An acidic stretch of protein surface, next to an arginine and a few exposed hydrophobic side chains, poses a mixed chemical problem: a binder has to cover the nonpolar parts while accommodating charges of both signs. The surface here belongs to a protein-tyrosine-phosphatase from Albugo, and the binder is a helical miniprotein of 69 residues. Every structure and outcome below is computed, and none comes from a binding experiment.

Target sequence: MDTIQRISPAALANSLRPLLEKQLSNAHTNGREDCLYSDLSVIDVREDDYDENGHIRSAINLPSGDYFQDDEQVNELVQHYKNKKMVVFHCTFSQVRGPFCAQRFASRMDVMLQEQEARPEVRVLAGGFKSFQAVQTVLSIFLNPLPFVAYTIV

Starting binder: SLSEAERADYREMLNIIDEIEEEVFGNDVSEELRERTVRRLSYLVEHPASAEEARRLLDEVRREVAAEQ

Folding the sequences together gives this model.
């Protein structure tokens, strides 16, 4: 089994850019469901920080404690995401929880999708949310600013 | 499956892991401490620990980070 590959914050931002531009330009699409049908899904496995410290826009929060604790839970996720081209996992720093969840997902994919011709590439976001947030700041200042990070208003 | 009390304890354990990560990965510490911390935390996640065990590790890590400052 191959080691789970990483994707850089800049590469992830570039991959998300077309989706975000489409969402921002399409006032008539409800916006919130477009990420479910894209080729790329970002899974944020943080517990409370997704809401409290902001999150990558379009990322789906699946707390590691709630969704990655047994094979049946992970099997349901594999079934849901099996037709994506890429699934990216991350936590705050992508050192522990992100890699753990990504590895569990990949292991269940190997079991469940043997018959499927194509299956998702699994990645871990290098440096996690913290690195992505820092890159978003740089991109906003020097390149083409987009709101890649969203904050939950309470 | 876990009981409600066990899920609450595990969730607290994961929140403490996040605190440990901030102490080490949020600071300019040695690569040895970073690598050791990854191994310790990976073990706790792979072999679910109690919140109390995670708290003891947090205290230890805080001392180790302080020793490098």
């Amino acid at each position: 089994m191959d080691t789970i590959q990483r994707i850089s914050p800049a590469a992830l931002a570039n991959s998300l850019r077309p989706l975000l531009e489409k969402q921002l330009s399409n006032a008539h699409t409800n916006g919130r469901e477009d990420c479910l049908y894209s080729d790329l899904s970002v899974i944020d496995v943080r517990e409370d920080d997704y809401d409290e410290n902001g999150h990558i826009r379009s990322a789906i929060n699946l707390p590691s404690g709630d969704y990655f604790q047994d094979d049946e839970q992970v099997n349901e996720l594999v079934q849901h995401y099996k037709n994506k081209k890429m699934v990216v996992f991350h936590c705050t720093f992508s050192q522990v929880r992100g890699p753990f969840c990504a590895q569990r997902f990949a292991s269940r994919m190997d079991v469940m999708l043997q018959e499927q011709e194509a299956r998702p590439e699994v990645r871990v976001l290098a440096g996690g949310f913290k690195s992505f947030q820092a890159v978003q700041t740089v991109l906003s200042i020097f390149l083409n600013p987009l709101p890649f990070v969203a904050y939950t208003i309470v | 499956s876990l009981s409600e009390a066990e899920r609450a304890d595990y969730r607290e354990m994961l929140n403490i892991i996040d605190e440990i990560e901030e102490e080490v990965f949020g600071n300019d510490v040695s690569e040895e401490l970073r690598e050791r911390t990854v191994r310790r935390l990976s073990y706790l996640v792979e072999h679910p620990a109690s919140a109390e065990e995670a708290r003891r590790l947090l205290d230890e890590v805080r001392r180790e980070v302080a020793a490098e400052q």

In the starting model, the binder's first helix runs from target G65 and Q69, past the acidic E47, D48 and D66, to R97 and F93. Its second helix meets target V96 and F100. Each round makes one change to the current lead, initially the starting binder, and is judged against that lead.

## Round 1: R11K

R11K comes out ahead in the prediction. Binder R11, on the first helix, forms salt bridges with target D48 and D66, whereas lysine keeps only the D66 pairing. A positive charge still suits these acidic neighbors, but the contacts do not explain why lysine does better. K11 is carried forward in the current lead.

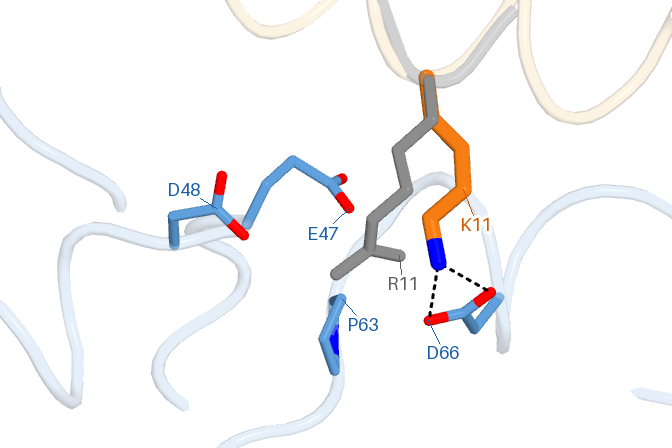
R11K with target E47, D48, P63 and D66; close-ups show the old side chain in gray, the new one in orange and target residues in blue. The close-ups each come from a single predicted structure, whose polar contacts are dashed; the discussion ignores those that don't recur across predictions.

## Round 2: D18G

D18G brings a large predicted gain. Binder D18, midway along the first helix, hydrogen-bonds to target T92 and packs against R97 in a salt bridge, but it also lies close to the like-charged D49. Glycine only grazes R97, while binder N15 gains packing and a hydrogen bond to the backbone of target D48. Relief of charge repulsion, or room for the helix to settle, may outweigh the lost bonds. G18 joins K11 in the current lead.

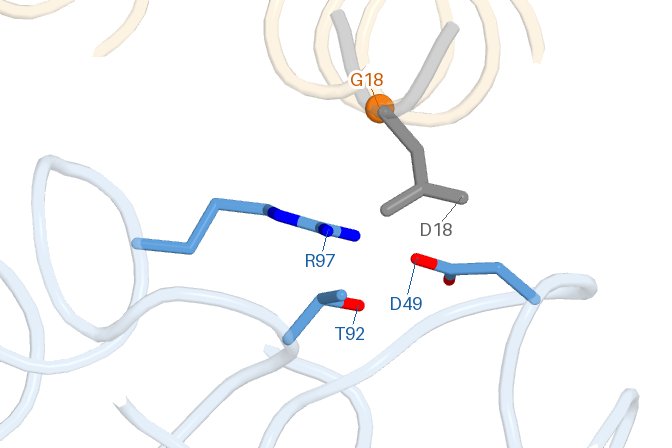
D18G with target D49, T92 and R97.

## Round 3: E22S

With E22S, predicted affinity is essentially unchanged. Binder E22, a turn beyond G18, packs against target F93, which the shorter serine hardly reaches. At the helix's other end, binder L2 settles against target Q69 and binder K11 against target G65 and D66, while binder Y10 loses its hydrogen bond to Q69. The packing from E22 seems dispensable, and the current lead stands.

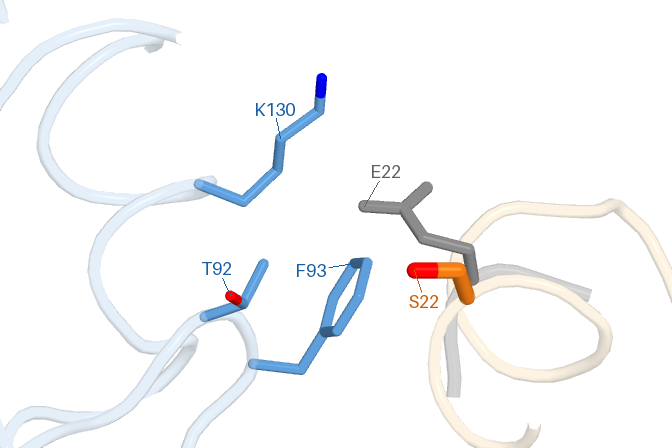
E22S with target T92, F93 and K130.

## Round 4: E21L

Predicted affinity falls sharply with E21L. Binder E21, on the first helix, packs against target F93 and forms a salt bridge with R97. Leucine keeps F93 and adds V96, but cannot pair with the arginine. Farther away, binder R7 replaces Y10 in hydrogen bonding to target Q69. The extra hydrophobic contact appears to be a poor trade for the charge pair, so E21 stays.

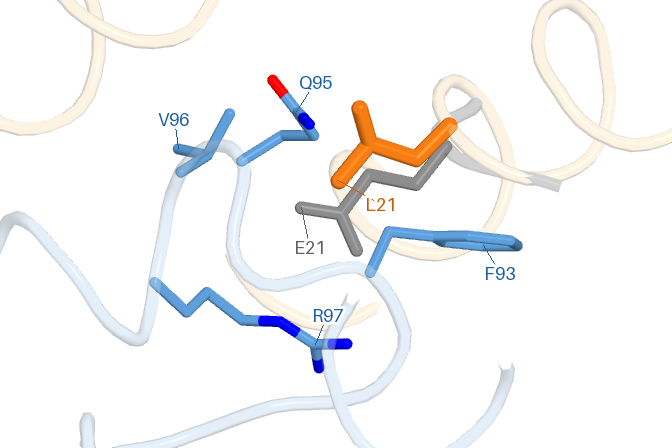
E21L with target F93, Q95, V96 and R97.

## Round 5: E22V

E22V is predicted to bind about as well as the current lead. Like serine, valine at this binder position only brushes target F93, where glutamate packs against it. A short side chain seems acceptable whether polar or nonpolar, but it offers no advantage and is not kept.

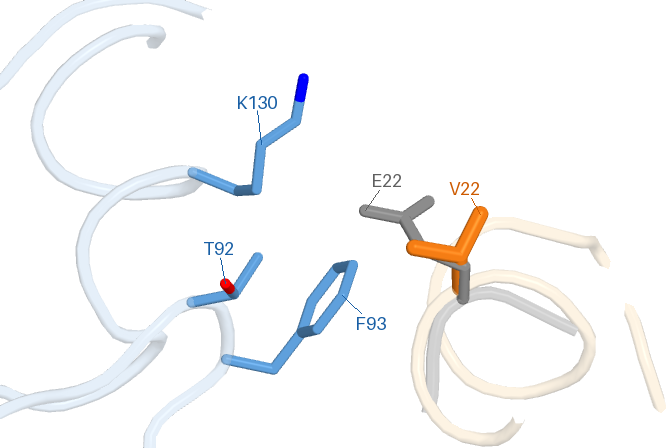
E22V with target T92, F93 and K130.

## Round 6: K11R

K11R comes out far ahead in the prediction. Arginine retains lysine's salt bridge with target D66 and adds packing against G65 and D66. Binder R7 also engages target Q69 through packing and hydrogen bonds, including one involving backbone. In exchange, binder Y10 and N15 give up hydrogen bonds to target Q69 and D48 respectively, and binder E21 leaves target F93.

This reverses round 1, but the binder now carries G18 rather than D18. One reading is that removing the aspartate lets the helix sit where arginine fits better, making the choice between the basic residues dependent on context. The current lead now has R11 and G18.

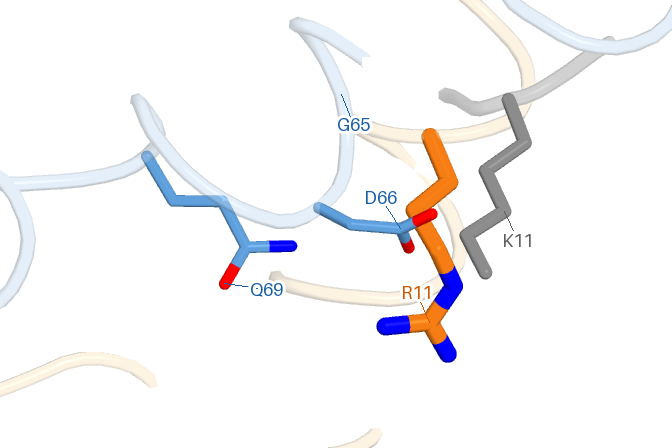
K11R with target G65, D66 and Q69.

## Round 7: Y10E

Y10E produces a large predicted loss. On the first helix, binder Y10 lies against target G65 and Q69 and hydrogen-bonds to the backbone of F68. Glutamate retains only the Q69 packing. Binder R11 also loses packing on target D66, and binder L14 on target G65 and R97. The ring probably helps seat this part of the helix over the flat surface at a glycine, and another negative charge may be unwelcome near D66. Y10 is retained.

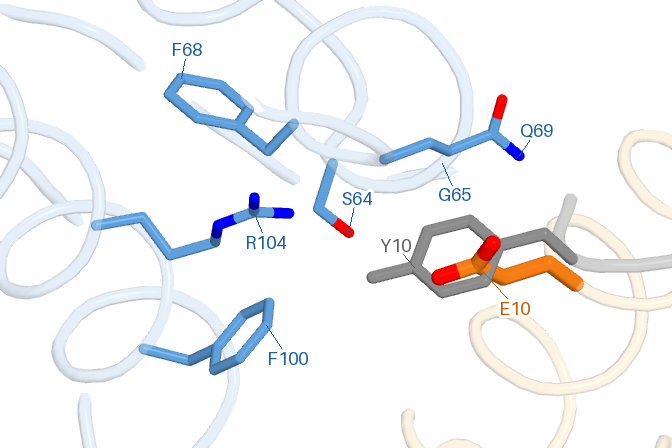
Y10E with target S64, G65, F68, Q69, F100 and R104.

## Round 8: L41F

L41F is predicted to bind much worse. Binder L41, on the second helix, packs against target V96, yet the larger phenylalanine makes only glancing contact. Binder I17 and E21 meet V96 instead, with E21 hydrogen-bonding to its backbone. Both side chains at position 41 are hydrophobic, so shape is the likely issue: the rigid ring may not fit where leucine does. The change is dropped.

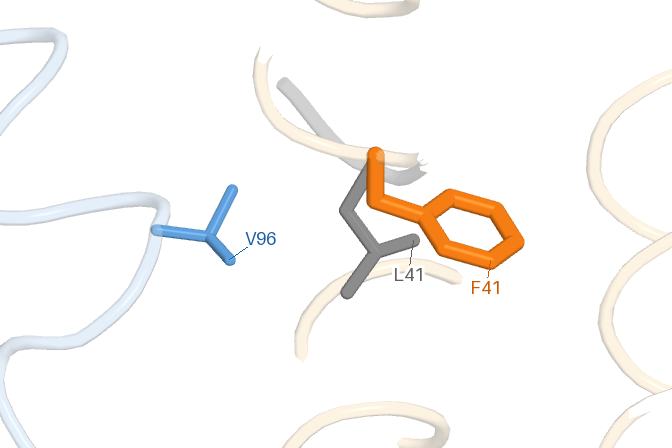
L41F with target V96.

## Round 9: E46D

E46D leaves predicted affinity about level. In the current lead, binder E46 on the second helix has no consistent contact with the target, and aspartate only skims target F100. Shortening a peripheral acid seems to matter little, and E46 remains.

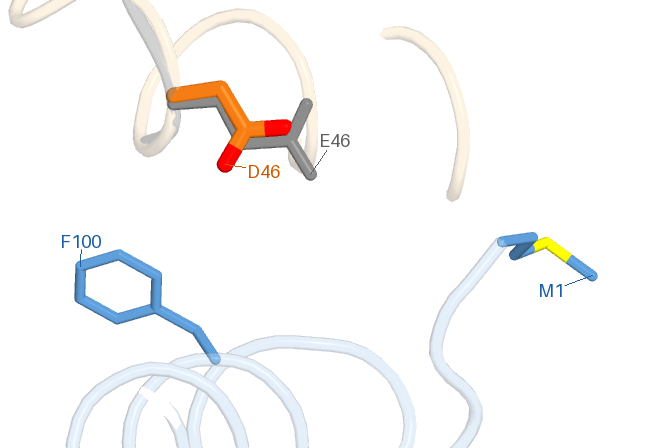
E46D with target M1 and F100.

## Round 10: R7H

Predicted affinity decreases with R7H. Binder R7, early in the first helix, packs against and hydrogen-bonds to target Q69 and forms a salt bridge with D70. Histidine preserves the Q69 contacts, but is shorter and mostly uncharged at neutral pH, and the salt bridge disappears. Binder Y10 also loses its bond to the backbone of target F68. Either loss could contribute, and the current lead keeps R7.

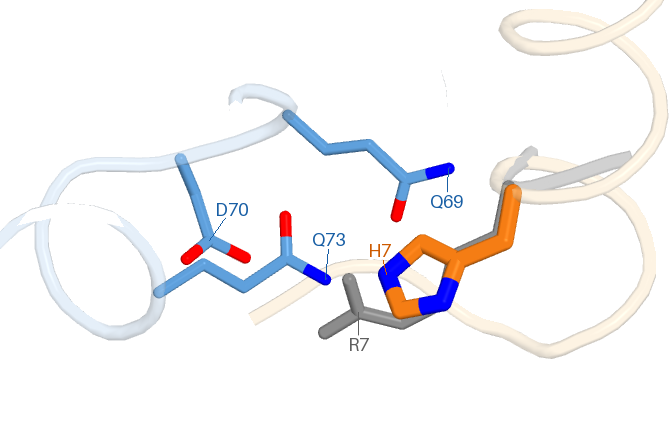
R7H with target Q69, D70 and Q73.

## Round 11: E22F

E22F comes out far behind in the prediction. Phenylalanine packs against target F93, as glutamate does, but binder E21 loses its packing on target R97. Since serine and valine are tolerated here, missing charge alone is an unlikely cause. The bulky ring may instead disturb how its neighbor meets the target. It is not adopted.

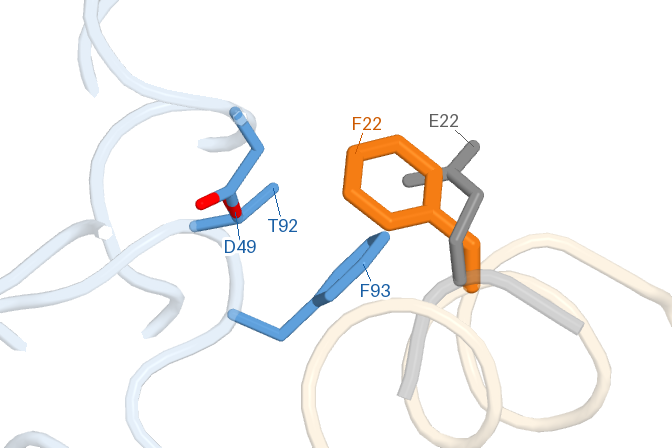
E22F with target D49, T92 and F93.

## Round 12: R11G

Predicted affinity drops steeply with R11G. Glycine has no lasting contact with the target, so the packing on G65 and D66 and the D66 salt bridge all go. Binder R7 also lets go of target Q69. The contacts that binder Y10, N15 and E21 surrendered in round 6 return, but do not compensate. This suggests that a long basic side chain anchors the region, though glycine may also weaken the helix. R11 stays.

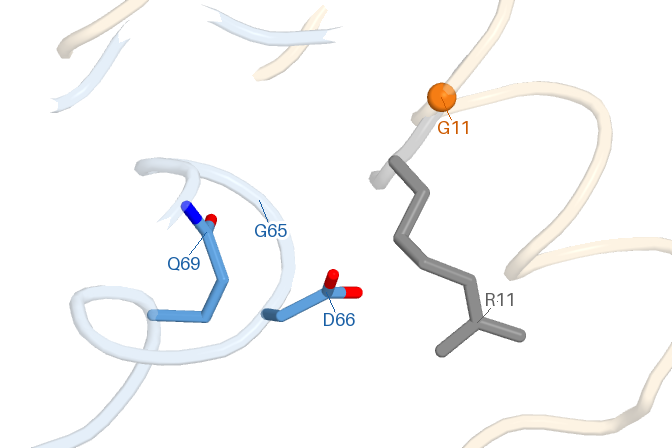
R11G with target G65, D66 and Q69.

## Round 13: N15S

N15S makes no clear difference to predicted binding. Binder N15, on the first helix, packs against target E47 and D48 and hydrogen-bonds to the D48 backbone. Serine gives up the packing but still hydrogen-bonds to D48, which may be enough beside this acidic loop. The current lead is unchanged.

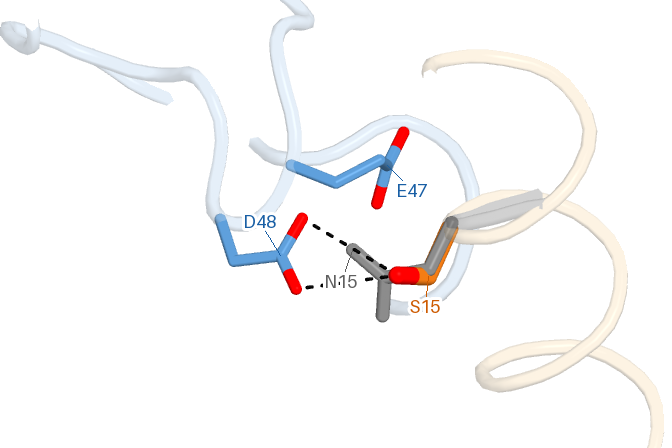
N15S with target E47 and D48.

## Round 14: L2I

The prediction for L2I is roughly even with the current lead. Binder L2, in the loop before the first helix, rests against target Q69, whereas isoleucine rests against D70. This edge of the interface appears to accept either shape, and leucine is kept.

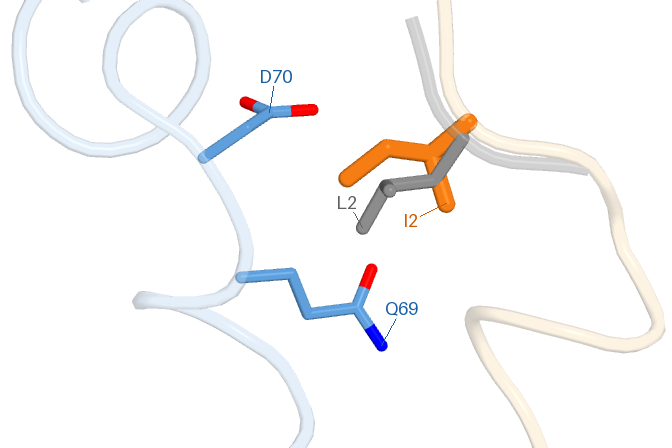
L2I with target Q69 and D70.

## Round 15: E21I

E21I gives a large predicted loss. In the current lead, binder E21 packs against target R97, forms a salt bridge with it and hydrogen-bonds to its backbone. The isoleucine variant cannot be placed reliably on the target, so its contacts are unknown. Losing the R97 pairing is a plausible cause, consistent with the leucine result. The change is set aside.

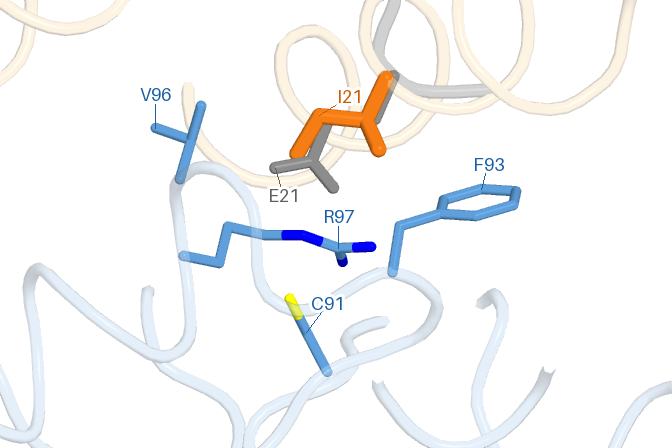
E21I, laid onto the earlier design's pose, with target C91, F93, V96 and R97.

## Round 16: N15H

With N15H, predicted affinity holds about steady. Histidine packs against and hydrogen-bonds to target D48, but lacks asparagine's contact with E47. As with serine, a polar group that reaches D48 seems sufficient at this binder position. N15 stays in the current lead.

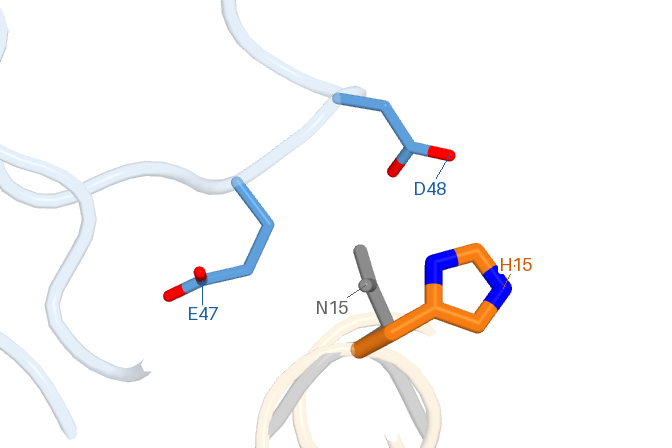
N15H with target E47 and D48.

## Round 17: E21D

E21D is predicted to bind neither clearly better nor worse. Aspartate loses glutamate's packing and backbone hydrogen bond with target R97 but preserves the salt bridge. Binder V45 and E46 gain packing on target V96 and F100 respectively. Set beside leucine and isoleucine, this suggests that negative charge matters more than length at position 21. The current lead keeps E21.

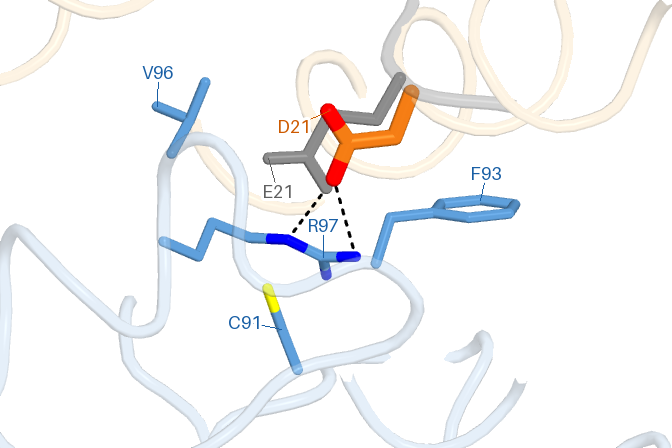
E21D with target C91, F93, V96 and R97.

## What this target favors

The best design is the lead from round 6, which is predicted to bind much better than the starting binder and has a confidently modelled interface. Because position 11 returns to arginine, D18G is its only net change.

Final binder: SLSEAERADYREMLNIIGEIEEEVFGNDVSEELRERTVRRLSYLVEHPASAEEARRLLDEVRREVAAEQ

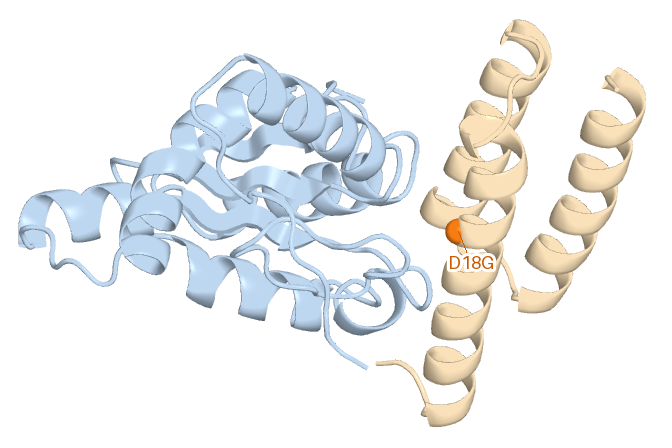
The whole final complex, with the target in pale blue, the binder in pale orange and the position that differs from the start as orange spheres.

The predictions favor a first helix whose charges complement the target's: R7 toward target D70, a basic residue at 11 toward D66, and an acid at 21 toward R97. With glycine at 18, arginine is preferred over lysine at 11. They also favor binder Y10 over target G65 and Q69, and binder L41 against target V96. Binder L14, I17, F25 and V45 add modelled packing but are not varied, so their requirements remain open.

Binder position 15 accepts several polar side chains, 22 accepts short ones as well as glutamate, and 2 and 46 tolerate the conservative changes tried. The predictions argue against aspartate at 18 near target D49, although glycine is the only alternative examined. They also disfavor aliphatic residues at 21, phenylalanine at 22 or 41, glutamate at 10, histidine at 7 and glycine at 11.